# A minibinder on the strand edge of a bdelloid lipocalin-family protein

An arginine projects from the middle of this site, on a target strand that pairs with the first strand of an 83-residue minibinder. The target is a lipocalin/cytosolic fatty-acid binding domain-containing protein from Bdelloidea. All structures and binding changes here are computed from predicted interfaces rather than measured.

Target sequence: MSSQVTNVVGTWKIVDYSQHPECFGCQIEIKHEKEDENMYRLRACVINGLNCTLQHNSTTNQWQMCSFRTTEMGGSPEDMKKEDVISNLMRDIQKMEVQGEQQLIIQTNNGEQARLDRLQ

Starting binder: GPFYVRLYVENPGGGVKIDEDEIFEFVEFAVKLNYGRKIPDEEADEVVKTIRKRLKKQGKEPTVENVLELLDEVVAEILKENQ

Predicted structure:
């Protein structure tokens, strides 16, 4: 059962991103920007705080990055690789769809797909 | 010496406003990088509030660029005041 529910707001955990299994369990928080109904803030943290602002076009259901910001601390090679994967995902979002209130499907411009479970 | 904050920023659509939580992260990172220590939460909150107050008085939005312009002086003031 597919839903076009627009409530992407929440805390989400990656449970499937097959080209990048090292990122399973990583979390992305999505908040609505209170001053603009089409703007959203995404946050993740592996080593650094990764912060991204996306614009949603509700007519085409397309998403576009407006701003990406991160601190530049180093970490283990494994954590740095996880962080690179999450950073690239956040910056490359084309579409997002919530299914059954509990799953988020992210499709990227480069043709990949991530599936996340809602935590909150 | 110079006060450094190492950030990576992409703003293809222009500057966006950042919230108090993100400013707080900048403060923590900046103090760790430049002073080698963790700023107490109370002092970090004071820095965030002071930056927001000054930007409002200047008629400026809390973009990354505007926050960074004030960060070093406000951090220095708050840390000196509380020593």
């Amino acid at each position: 059962m597919s839903s076009q529910v627009t409530n992407v707001v929440g805390t989400w955990k990656i449970v499937d991103y097959s080209q990048h299994p090292e990122c399973f369990g990583c979390q992305i928080e999505i908040k609505h920007e209170k001053e603009d109904e089409n703007m959203y803030r995404l946050r993740a943290c592996v080593i650094n705080g990764l912060n991204c602002t996306l614009q949603h076009n509700s007519t085409t259901n397309q998403w576009q990055m407006c701003s990406f910001r991160t601190t530049e601390m180093g970490g283990s090679p494994e954590d740095m690789k996880k962080e690179d994967v999450i950073s690239n995902l956040m910056r490359d979002i084309q579409k997002m769809e919530v299914q059954g209130e509990q799953q988020l499907i992210i499709q990227t411009n480069n043709g990949e797909q991530a599936r996340l479970d809602r935590l909150q | 010496g110079p006060f450094y904050v190492r950030l990576y920023v992409e703003n293809p659509g222009g500057g966006v406003k950042i919230d108090e939580d993100e400013i707080f992260e900048f403060v923590e990172f900046a103090v760790k990088l430049n002073y080698g220590r963790k700023i107490p939460d109370e002092e970090a909150d004071e820095v965030v509030k002071t930056i927001r107050k000054r930007l409002k008085k200047q008629g400026k939005e809390p973009t990354v660029e505007n926050v960074l312009e004030l960060l070093d002086e406000v951090v220095a003031e708050i840390l000196k005041e509380n020593q």

Each mutant carries one or more swaps in the template, meaning the best binder so far.

## The pairing strand and its flanks

L7V shortens a binder strand residue that rests on target T71. With this swap, predicted binding comes out stronger than for the start, and the mutant becomes the template. V7 keeps that contact, while binder R6 gains a salt bridge to target E72, and binder E25 and F26 reach target G49 and T71, respectively. Valine suits strands, and its smaller size may let the helix settle closer.

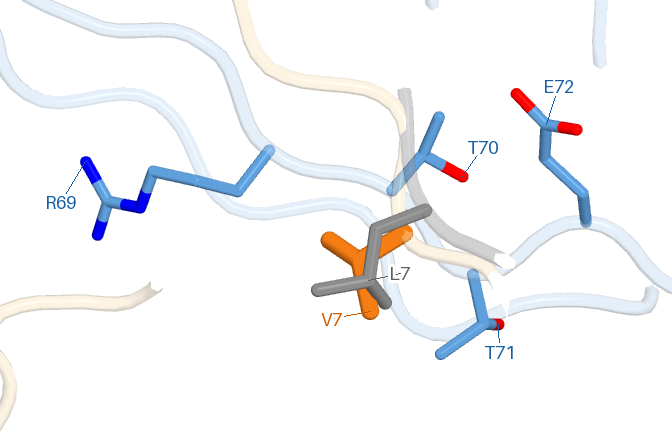
L7V, with the old side chain in gray, the new in orange, and target R69, T70, T71 and E72 in blue. Dashes in these pictures mark polar contacts in a single prediction; the text goes by what most predictions agree on, which may be fewer bonds.

V9T puts a hydroxyl on a side chain that lies against target R69. The predicted direction for binding is downward. T9 still touches that arginine, but binder N11 and P12 lose their contacts with target M65, C66 and S67. A small nonpolar residue may hold the following loop in place better.

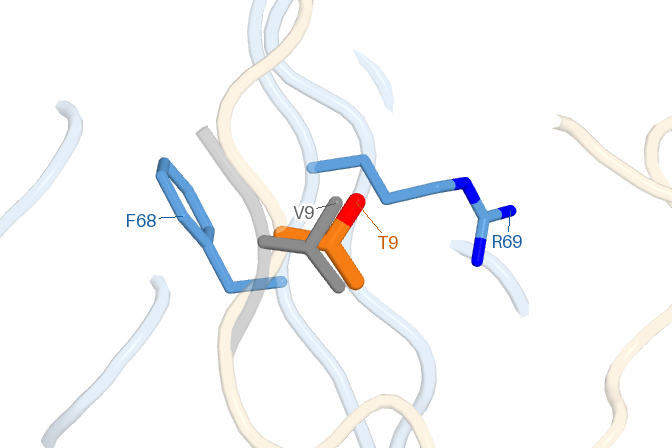
V9T beside target F68 and R69.

E10K/Y35R changes binder E10, which pairs with the backbone of target F68 and forms a salt bridge with target R91, and binder Y35, which has no steady contact. Following these swaps, the target is expected to be bound far worse than by the template. The mutant finds no reliable placement. Lysine facing arginine could be repulsive, though the two swaps are not separated.

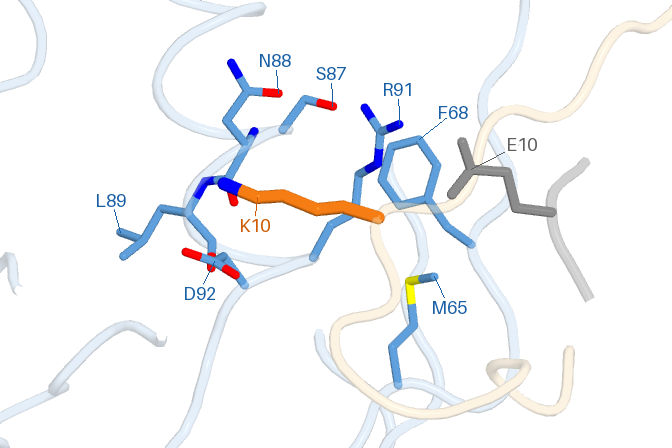
E10K laid onto the earlier pose, near target M65, F68 and R91.

Y4R replaces a binder loop residue with no lasting hold on the target. With it, computed binding comes out stronger, and the swap joins the template. R4 has no steady partner either. Binder D19 now leans on target R41 and binder P12 leaves target C66, but these contacts do not clearly explain the gain.

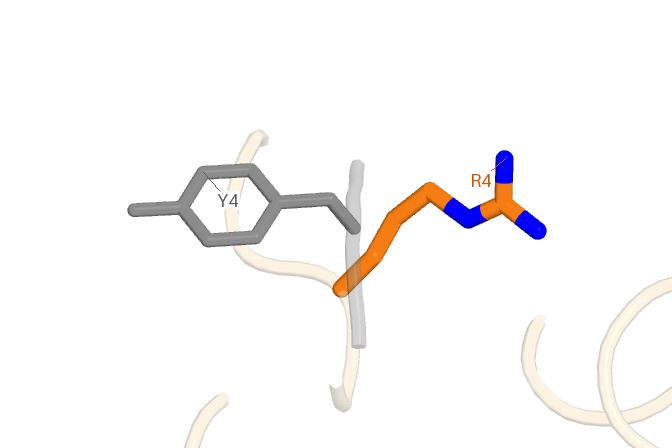
Y4R, with no target residue close enough to draw.

## The acidic loop and the strand side chains

D19S removes a binder carboxylate that forms salt bridges with target K31 and R41. Predicted binding moves downward. S19 makes just a hydrogen bond to target R41, which suggests that this basic patch prefers a negative charge.

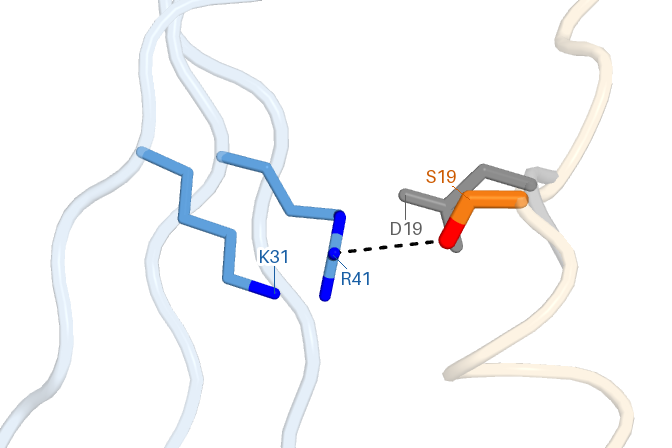
D19S beside target K31 and R41.

R6T changes a binder residue that holds target E72 by both a backbone hydrogen bond and a salt bridge. Following the swap, the target should be bound worse, by prediction, than by the template. T6 keeps the backbone bond and touches the glutamate, while binder V7 loses target T71. The missing charge pair is a likely cost.

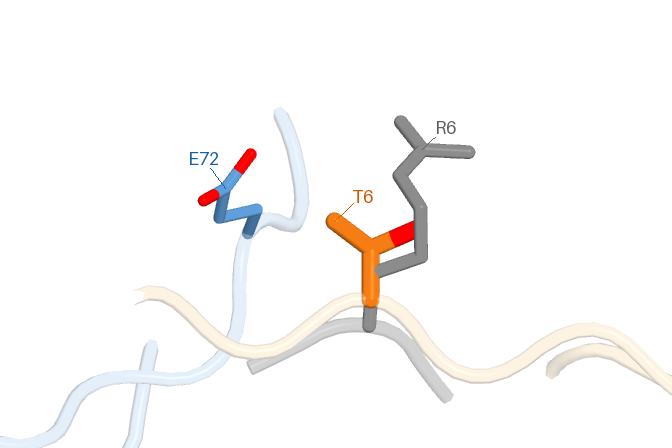
R6T beside target E72.

V9W puts a large ring where the binder's valine meets target R69. With it, modelled binding comes out far weaker, and no dependable complex emerges. Tryptophan probably crowds the paired strands, again pointing to a small nonpolar residue here.

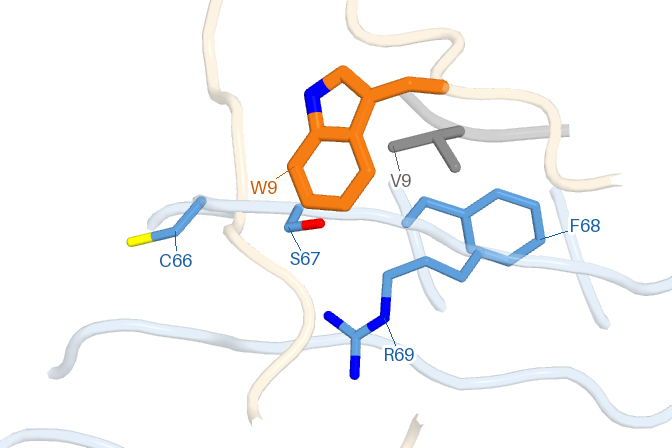
V9W laid onto the earlier pose, near target C66, S67, F68 and R69.

D19T replaces the aspartate that bridges target K31 and R41 with a branched alcohol. The computed trend in binding is downward. T19 only grazes target E33 and R41. As with serine, a hydroxyl seems a poor substitute for the charge.

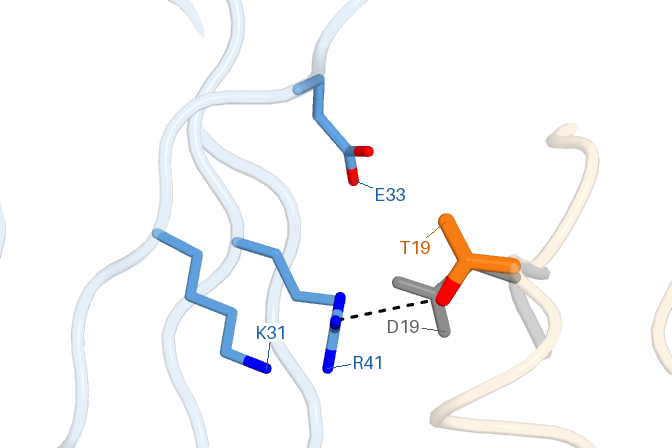
D19T among target K31, E33 and R41.

## The ends of the strand

F3L/E10K changes binder F3, which lacks a steady contact, and binder E10, which touches target M65, pairs with the F68 backbone and bridges to R91. Following these swaps, the target is predicted to be bound better, and both enter the template. L3 rests on target T71, while K10 lies against target Q64 and C66 and bonds to the C66 backbone.

The pose shifts, with the strand pairing sliding by two residues. Binder R4 now pairs with target E72, binder R6 with target T70, and binder Y8 with target F68. This plausibly keeps the lysine clear of target R91. E10K also appears in the much weaker E10K/Y35R prediction, so its effect may depend on its companions, and neither swap earns sole credit.

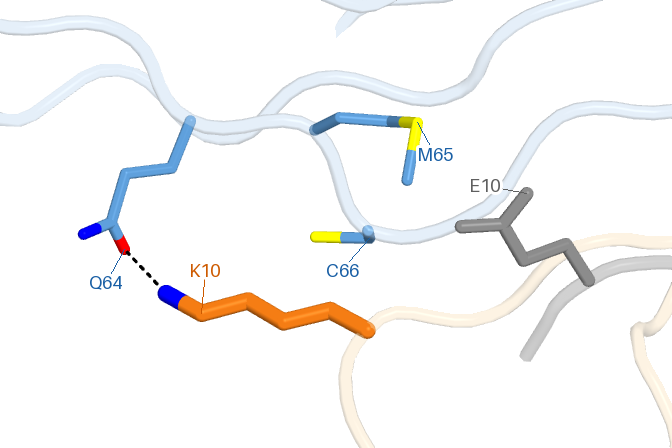
E10K with the old binder laid onto the new pose, near target Q64, M65 and C66.

## The helix face and the loop before it

E25D/L33N alters the binder helix, where E25 touches target G49 and hydrogen-bonds to target N51, and L33 covers target M73. With this pair, predicted binding comes out weaker. D25 trades its contacts for a salt bridge to target R43, N33 stays on target M73, and binder F29 loses target I47. The new charge pair may not repay the poorer nonpolar fit.

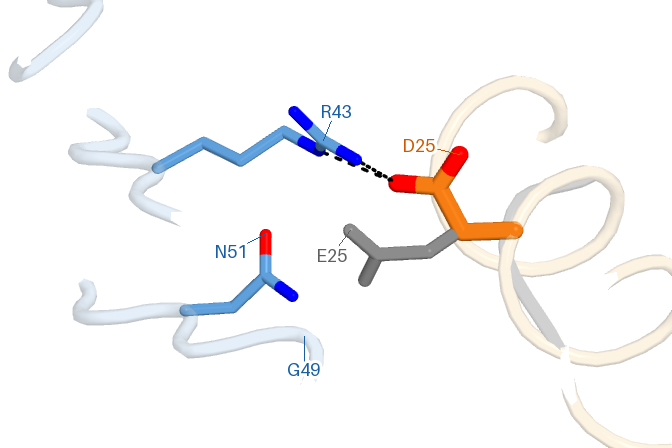
E25D beside target R43, G49 and N51.

I18Y enlarges a binder loop residue that only brushes target R41 and R69. Predicted binding drops steeply, and the mutant cannot be placed with confidence. The ring may not fit between the loop and these arginines, or it may disturb the binder's own packing.

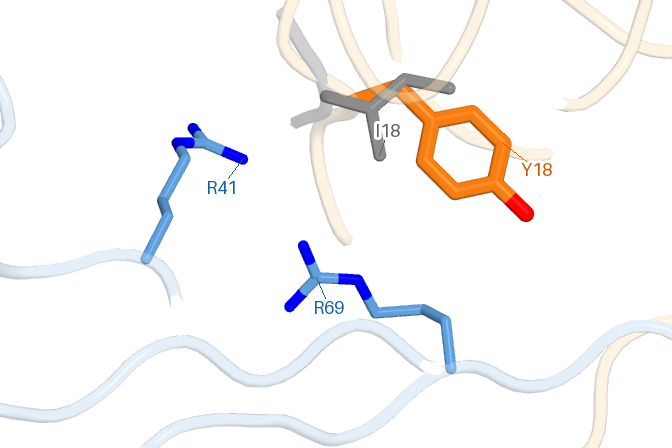
I18Y laid onto the earlier pose, near target R41 and R69.

D19E/E22K changes two binder acids: D19 bridges target K31 and R41, while E22 bridges target R41 and R69 and touches target N51. Following these swaps, the target is expected to be bound far worse. No trustworthy pose results. A lysine among arginines is the likelier cause, although the longer acid may contribute.

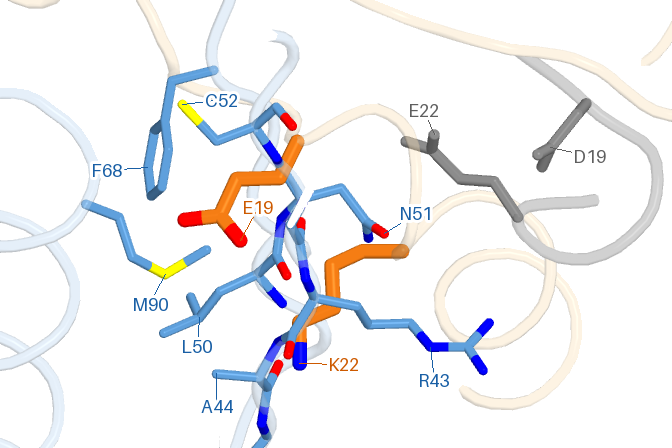
D19E/E22K laid onto the earlier pose, with target residues including R43, C45, N51 and F68.

V16A/F29V trims binder V16, which sits on target S67 and R69, and binder F29, which spans target I47, N48, G49, T71 and M73. With both trimmed, computed binding comes out far weaker. A16 has no steady contact, V29 reaches only target M73, and binder L33 loses that methionine. Lost nonpolar coverage probably explains the fall, though each swap's share is unknown.

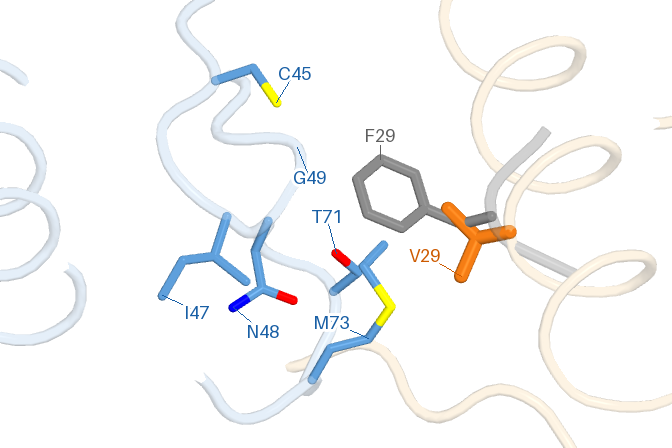
F29V among target C45, I47, N48, G49, T71 and M73.

## Along the paired strands

V5T/V9F changes binder V5, which lies on target T71, and binder V9, now only skimming target C66 and S67. The predicted direction is sharply downward, with no well-defined complex. Phenylalanine may be too bulky, as tryptophan seems to be, and threonine may weaken a nonpolar contact.

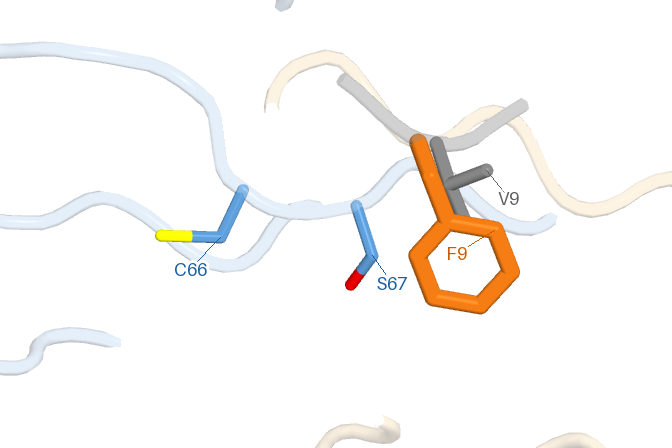
V9F beside target C66 and S67.

V5Q/R6H replaces the same valine on target T71 along with binder R6, which pairs with the target T70 backbone and bridges to target E72. Following these swaps, the target is predicted to be bound far worse. The binder's position is left uncertain, so no contacts explain this. Losing packing and charge together may loosen the strand.

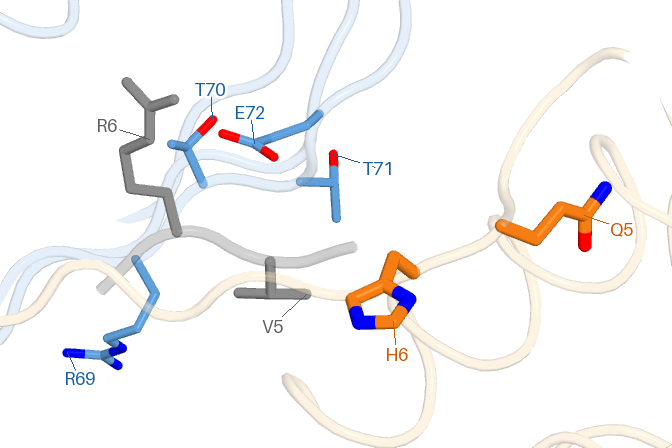
V5Q/R6H laid onto the earlier pose, along target R69, T70, T71 and E72.

Y8D/K10N changes binder Y8, which lies on target F68 and R91, and binder K10, which lies on target Q64 and C66. With this pair, modelled binding comes out about equal to the template, which is kept. Both backbone bonds survive. D8 gains a salt bridge to target R91, and N10 hydrogen-bonds to the target M65 backbone. Binder R6, however, loses its bridge to target E72 and nears the like charge of R91, so gains and losses may cancel.

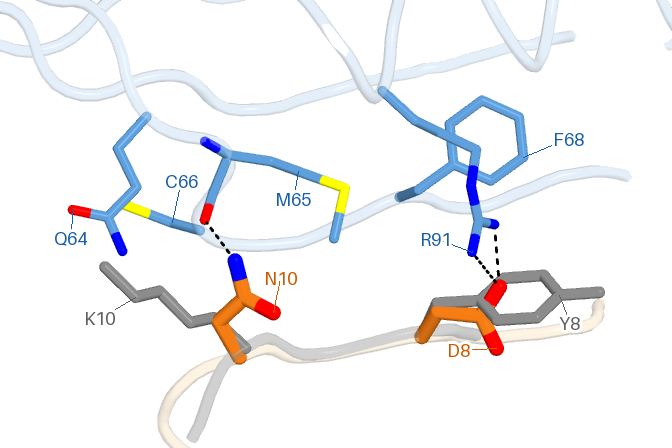
Y8D/K10N with target Q64, M65, C66, F68 and R91.

R6Y/K10R replaces the binder arginine that holds target T70 and E72 and the lysine paired with target C66. Computed binding falls a long way. Y6 touches target E72 but has neither the salt bridge nor the backbone bond. R10 pairs with target F68, as in the earlier register, close to the positive charge of target R91. Disrupted pairing and repulsion are both plausible causes.

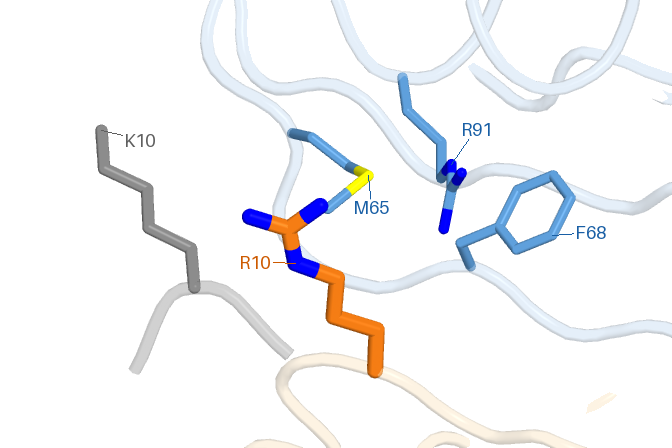
K10R with the old binder laid onto the new pose, near target M65, F68 and R91.

## The whole interface

The best design of the series is F3L/Y4R/L7V/E10K. It has a confidently modelled interface and is predicted to bind far better than the start.

Final binder: GPLRVRVYVKNPGGGVKIDEDEIFEFVEFAVKLNYGRKIPDEEADEVVKTIRKRLKKQGKEPTVENVLELLDEVVAEILKENQ

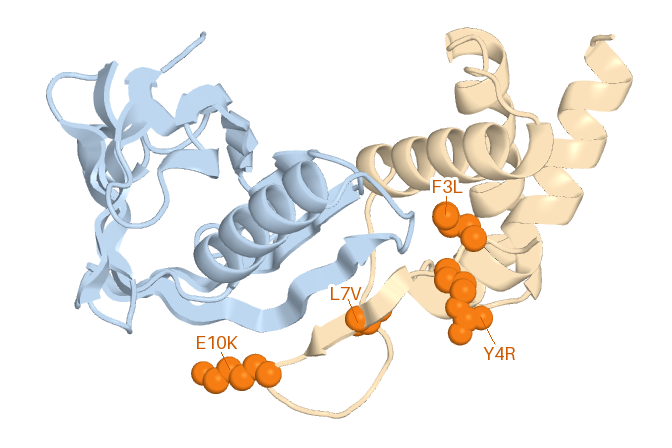
The final complex, with the target pale blue, the binder pale orange, and side chains that differ from the start as orange spheres.

The predictions favor a binder whose positions 4, 6, 8 and 10 pair by backbone with target E72, T70, F68 and C66. Along this stretch they favor valine at 7 and 9, arginine at 4 and 6, and leucine at 3 together with lysine at 10. Valine at 5 also appears suitable, though it is changed only alongside other residues. Positions 8 and 10 tolerate aspartate and asparagine as a pair.

Away from the strand, the predictions favor acids at binder 19 and 22 facing target K31, R41 and R69, and nonpolar cover from binder V16, F29 and L33, with the aromatic ring spanning target I47 to M73. Apart from position 19, that evidence comes from paired swaps. They disfavor aromatic bulk at binder 9 or 18, neutral residues at 19, a positive charge at 22, and smaller or more polar side chains on the helix face.